The target is a bacterial DinB family protein.

Target sequence: MSRAKAGKKRSASSRAKNAARAKDAARVKEAARAQDPVRTEVRALVHGPSYMTFEDVVADFPMQHINTRPPHVPYTPWHLLEHMRIAQRDILDYIQDPNYRLPTWPDDYWPKPDAQADEAMWQKTVADFLRDRAALEKIAATPKVALGSALPYAPQHTLIRELLIASEHNTYHIGEFAILRQVMGTWPARRRS

Starting minibinder sequence: MDSWDERKEFARIILEEAEYLMERGYSRYSVEQIARYMVYVNADGDPMMLDYVFHVIHRLPDN

All structures and binding outcomes here are computational predictions, and none was measured.

## Design 1: positions 4 and 28

W4F+R28Q was predicted to be neutral, so the starting sequence remained the baseline. The binder's smaller Phe4 kept the target's Pro106 and Pro113 but lost Trp110 and Lys112. Gln28 removed a positive charge near the target's Arg161, which may have offset the lost packing.

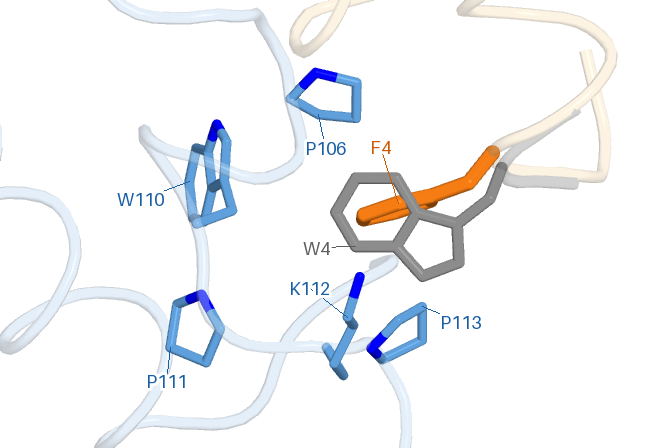
W4F beside target Pro106, Trp110, Lys112 and Pro113, with the old side chain gray, the new one orange and target residues blue. Dashes in these pictures mark polar contacts in a single prediction; the text follows the consensus of the predictions, so the two can differ.

## Design 2: positions 15 and 41

L15R+V41E scored above the baseline and replaced it. Binder Arg15, on helix 1, only grazed the target's Leu102, and position 41 on helix 2 stayed off the interface. Both mutations traded hydrophobic side chains for charged ones, but the contacts do not explain the gain.

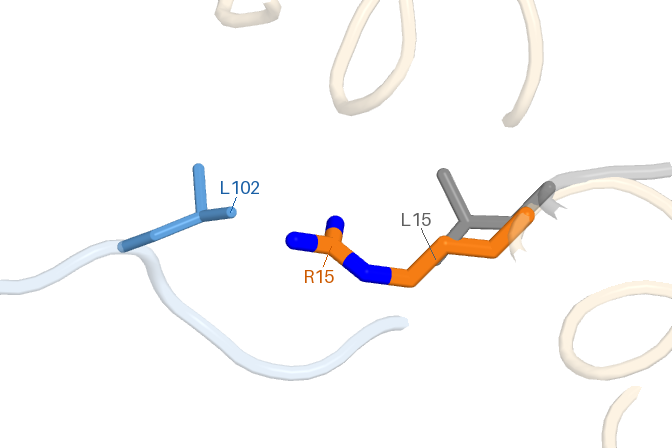
L15R near target Leu102.

## Design 3: positions 51 and 54

D51G+F54M was expected to hurt and was dropped. On binder helix 3, Asp51 had hydrogen-bonded to the target's His83, Trp105, Trp110 and His169, and glycine kept none of these bonds. Met54 still met target Glu168 and His169 but lost Ile165. Either loss could have contributed.

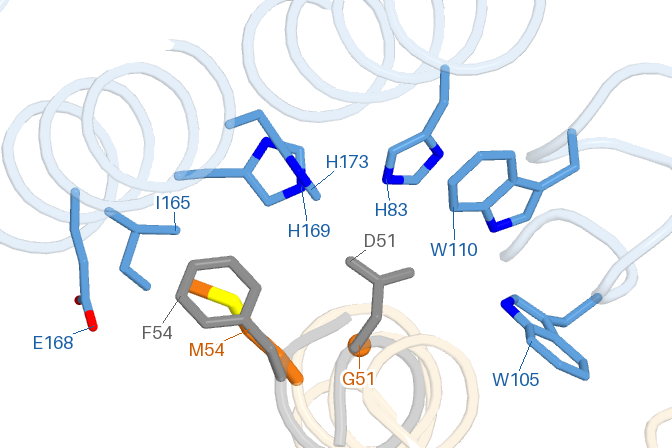
D51G+F54M among target His83, Trp105, Trp110, Ile165, Glu168 and His169.

## Design 4: positions 51, 59 and 62

D51Y+R59K+D62L was predicted to bind far worse and was rejected. The binder could not be placed reliably, so its new contacts are unknown. A bulky tyrosine may not have fitted Asp51's polar site, but the design also replaced binder Arg59, which had paired with target Asp90 and Glu162, and the peripheral Asp62.

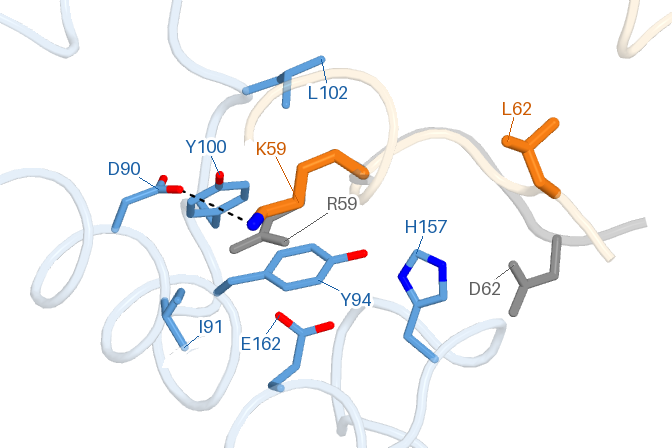
R59K+D62L with target Asp90, Tyr94, Tyr100, His157 and Glu162.

## Design 5: positions 54 and 62

F54I+D62Y scored below the baseline, which stayed in place. The binder's Phe54 ring had rested against target Ile165, Glu168 and His169, whereas the shorter, branched isoleucine only brushed Ile165 and Glu168. Binder Tyr62 found no partner, and Asp51 lost its bonds to target Trp105 and Trp110, suggesting a less snug seat for helix 3.

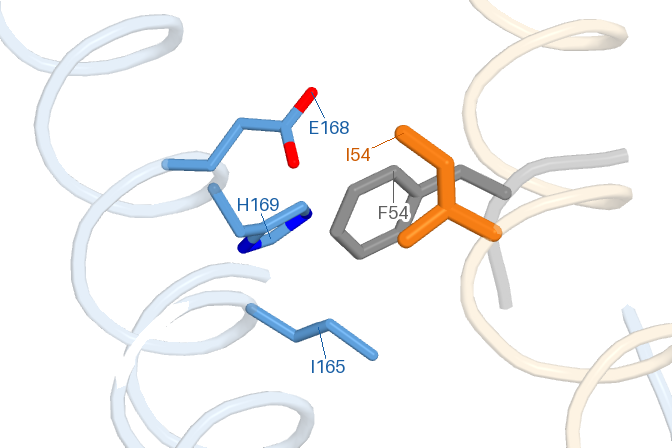
F54I beside target Ile165, Glu168 and His169.

## Design 6: position 52

Y52R was predicted to be neutral and was not kept. Binder Arg52 lay against the target's Trp105 as tyrosine had, with minor contact changes nearby. Arginine's long chain and flat charged end both suit an indole ring, so an aromatic residue seemed unnecessary here.

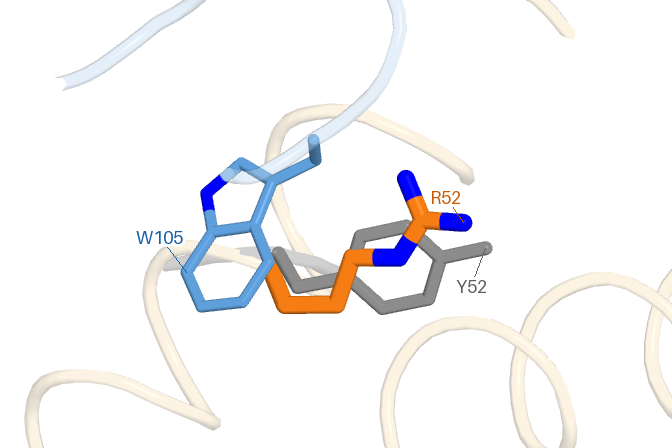
Y52R next to target Trp105.

## Design 7: positions 7 and 54

R7F+F54K was predicted to be strongly deleterious and was discarded. Binder Phe7 lost arginine's contact with target Trp105. Lys54 formed a salt bridge with target Glu168 but gave up the packing against Ile165 and His169, and binder Asp51 again lost its tryptophan hydrogen bonds. The new charge pair apparently could not cover these losses.

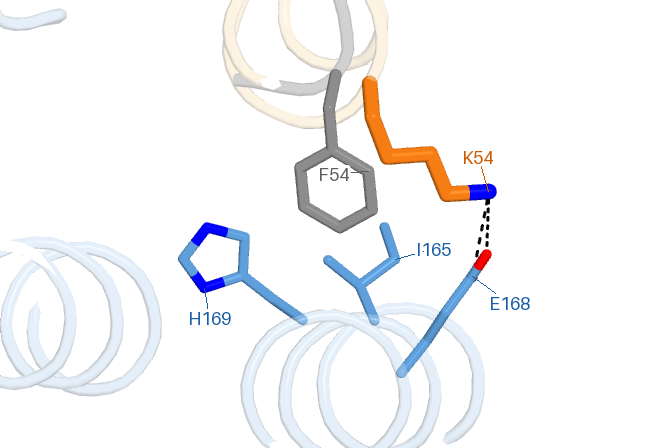
F54K with target Ile165, Glu168 and His169.

## Design 8: positions 32, 51 and 55

E32Y+D51E+H55F scored level with the baseline and was set aside. Binder Glu51 still hydrogen-bonded to target His83 and His169, and reached His173 in place of the tryptophans. Phe55 gave up histidine's hydrogen bonds but kept contact with target Ala87, Tyr109 and His169, adding Ile91. Tyr32 made no lasting contact. Keeping a carboxylate at 51 and a ring at 55 may have been enough.

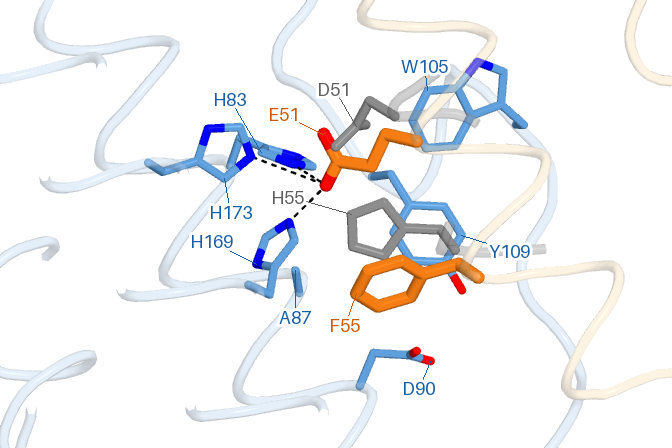
D51E+H55F among target His83, Ala87, Tyr109, His169 and His173.

## Design 9: positions 28 and 59

R28D+R59K was expected to hurt, leaving the baseline unchanged. Binder Asp28 removed the like charge near target Arg161 without pairing with it. Lys59 kept the salt bridge to target Asp90 but lost Glu162, despite a new hydrogen bond to Tyr109. Lysine's compact amine probably spans these acids less well than arginine's broad guanidinium.

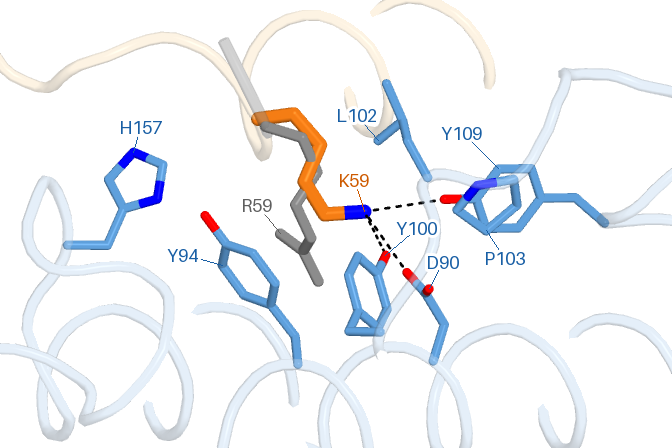
R59K with target Asp90, Tyr94, Tyr100, Leu102 and Tyr109.

## Design 10: position 7

R7Y was predicted to be beneficial and became the baseline. Like arginine, binder Tyr7 leaned on target Trp105, while nearby binder Trp4 gained contact with target Asp107, Pro111 and Lys112. The ring may have settled helix 1 against this loop. Phenylalanine had missed Trp105 in design 7, though F54K confounded that comparison.

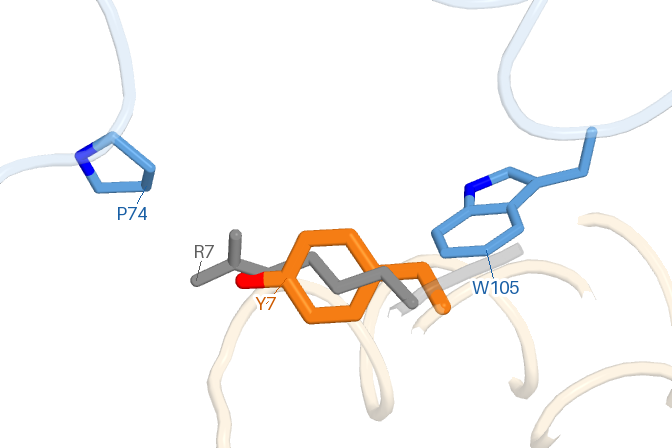
R7Y with target Pro74 and Trp105.

## Design 11: position 1

M1F was predicted to bind much worse and was not adopted. Neither residue at the binder's N-terminus held on to the target. Yet binder Asp51 lost its hydrogen bonds to target Trp105 and Trp110, while gaining one to His169. The effect seemed indirect, and the contacts do not show its cause.

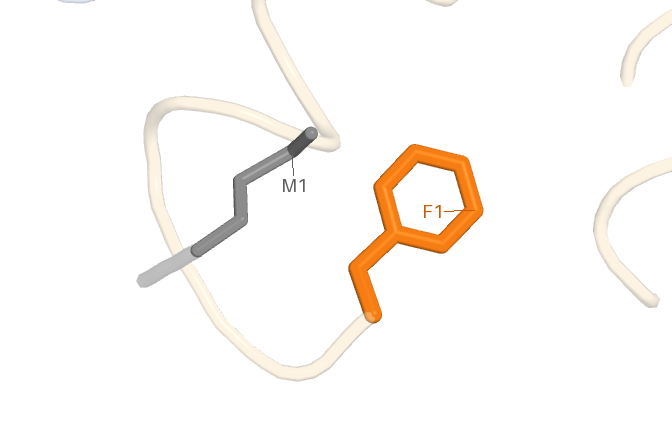
M1F with the old binder overlaid on the new pose, and no target residue close enough to draw.

## Design 12: positions 49, 52 and 58

M49L+Y52M+H58N was expected to help and was carried forward. Binder Leu49 and Met52 both kept nonpolar contact with target Trp105. With Asn58, the backbone hydrogen bond moved from target His157 to Arg161, and contact with Ile165 appeared. Helix 3 may have fitted better, but no mutation could be credited alone.

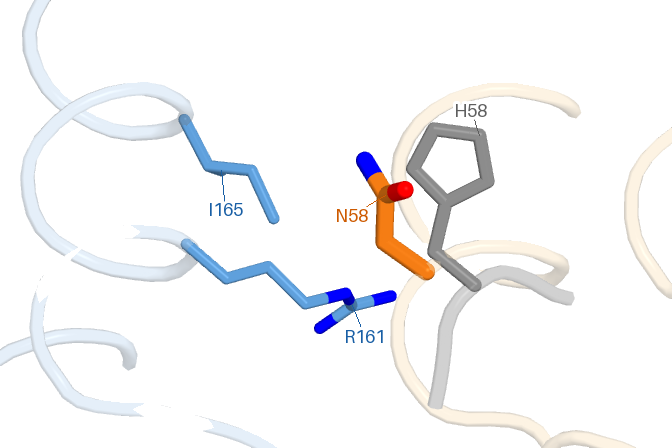
H58N beside target Arg161 and Ile165.

## Design 13: position 59

R59Y was predicted to be deleterious, so arginine stayed. Binder Tyr59 kept contact with target Tyr94 and Leu102 and hydrogen-bonded to Asp90 and Tyr100, but could not form the salt bridges to Asp90 and Glu162. This single mutation suggested that the positive charge mattered, even with target Arg161 nearby.

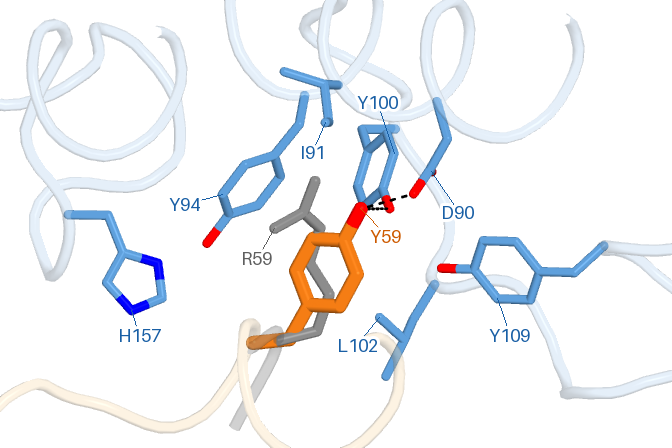
R59Y among target Asp90, Tyr94, Tyr100 and Leu102.

## Design 14: positions 35 and 58

A35L+N58S scored above the baseline and took its place. Binder Ser58 kept the backbone bond to target Arg161 but lost Ile165, and Leu35 on helix 2 remained away from the target. No new contact explains the gain, although leucine might have improved the binder's own packing.

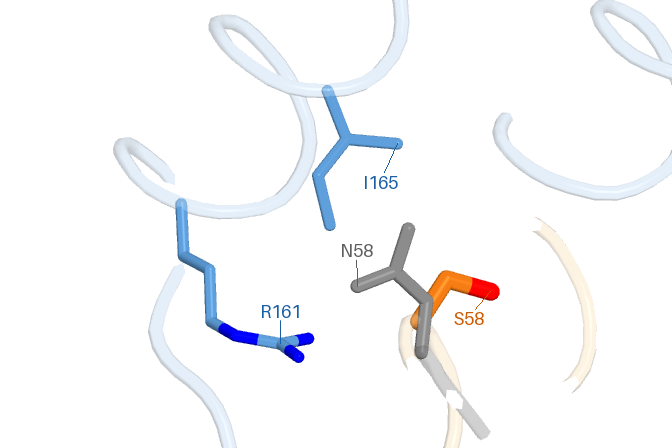
N58S near target Arg161 and Ile165.

## Design 15: positions 15 and 61

R15E+P61F was predicted to bind worse and was dropped. Binder Glu15 lost arginine's light touch on target Thr104 and Trp105, while Phe61 met target Gln156 as proline had. Binder Leu49 also left Trp105, though contacts formed elsewhere. Charge reversal or a more flexible binder tail could have been responsible.

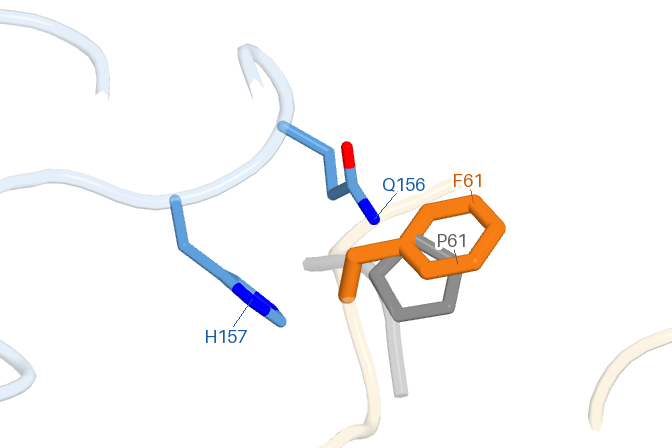
P61F beside target Gln156 and His157.

## Design 16: positions 32 and 58

E32L+S58N was expected to make no real difference and was not retained. Binder Asn58 regained target Ile165 and kept the backbone bond to Arg161, while Leu32 stayed clear of the target. Serine and asparagine thus looked interchangeable, hinting that A35L had mattered in design 14.

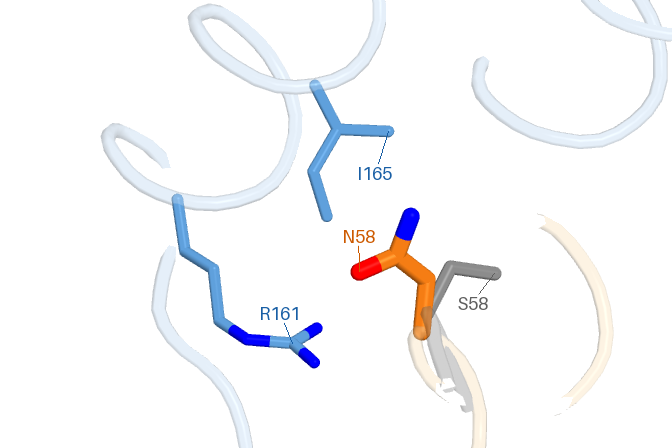
S58N with target Arg161 and Ile165.

## Design 17: position 44

D44G was predicted to be neutral, and the baseline stood. This binder loop position did not engage the target with either residue, consistent with its tolerance of glycine.

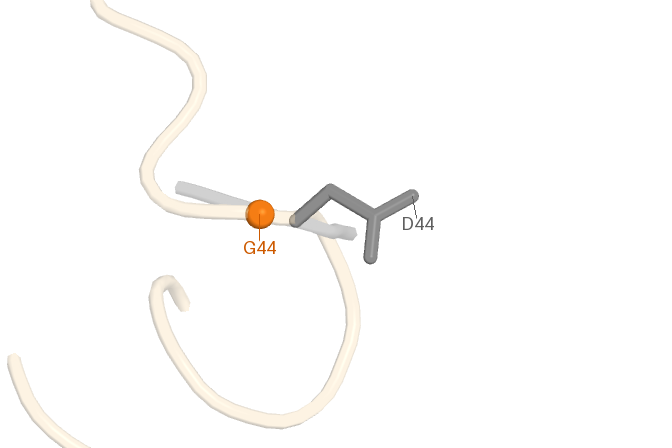
D44G, with no target residue near enough to draw.

## What the predictions favor

Design 14 was the best overall, carrying R7Y+L15R+A35L+V41E+M49L+Y52M+H58S. It was predicted to bind far better than the start, with a confidently modelled interface.

Final sequence: MDSWDEYKEFARIIREEAEYLMERGYSRYSVEQILRYMVYENADGDPMLLDMVFHVISRLPDN

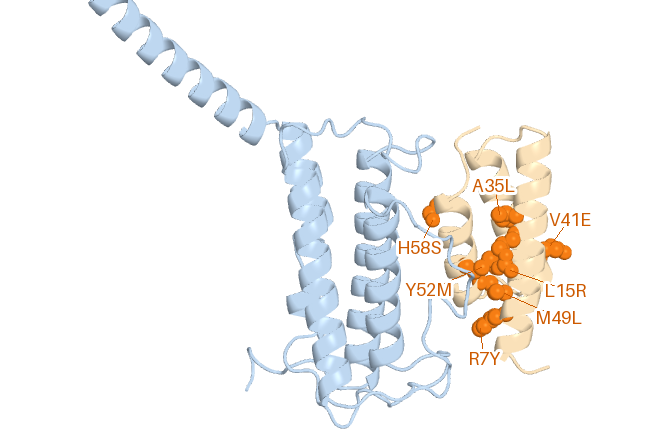
The final complex, with the target pale blue, the binder pale orange and side chains that differ from the start as orange spheres.

The predictions favor a binder that covers the target's Trp105–Pro113 loop with rings and nonpolar chains. Binder Trp4 lay along the prolines and Trp110, while Tyr7, Ala11, Met48, Leu49 and Met52 surrounded Trp105, with position 52 accepting varied long side chains. Binder Lys8 paired with target Asp107.

On helix 3, they favor a carboxylate at binder position 51 facing the target's histidines and tryptophans, phenylalanine at 54 against Ile165, Glu168 and His169, and a ring at 55. Position 58 suited a small polar residue with its backbone bonded to target Arg161, and 59 suited arginine bridging Asp90 and Glu162.

The predictions argue against replacing binder Arg59, losing the acid at 51, or putting methionine, isoleucine or lysine at 54, although the changes at 51 and 54 were never tested alone. Phenylalanine at position 1 is also best avoided, and its large predicted cost showed that residues away from the interface can still matter.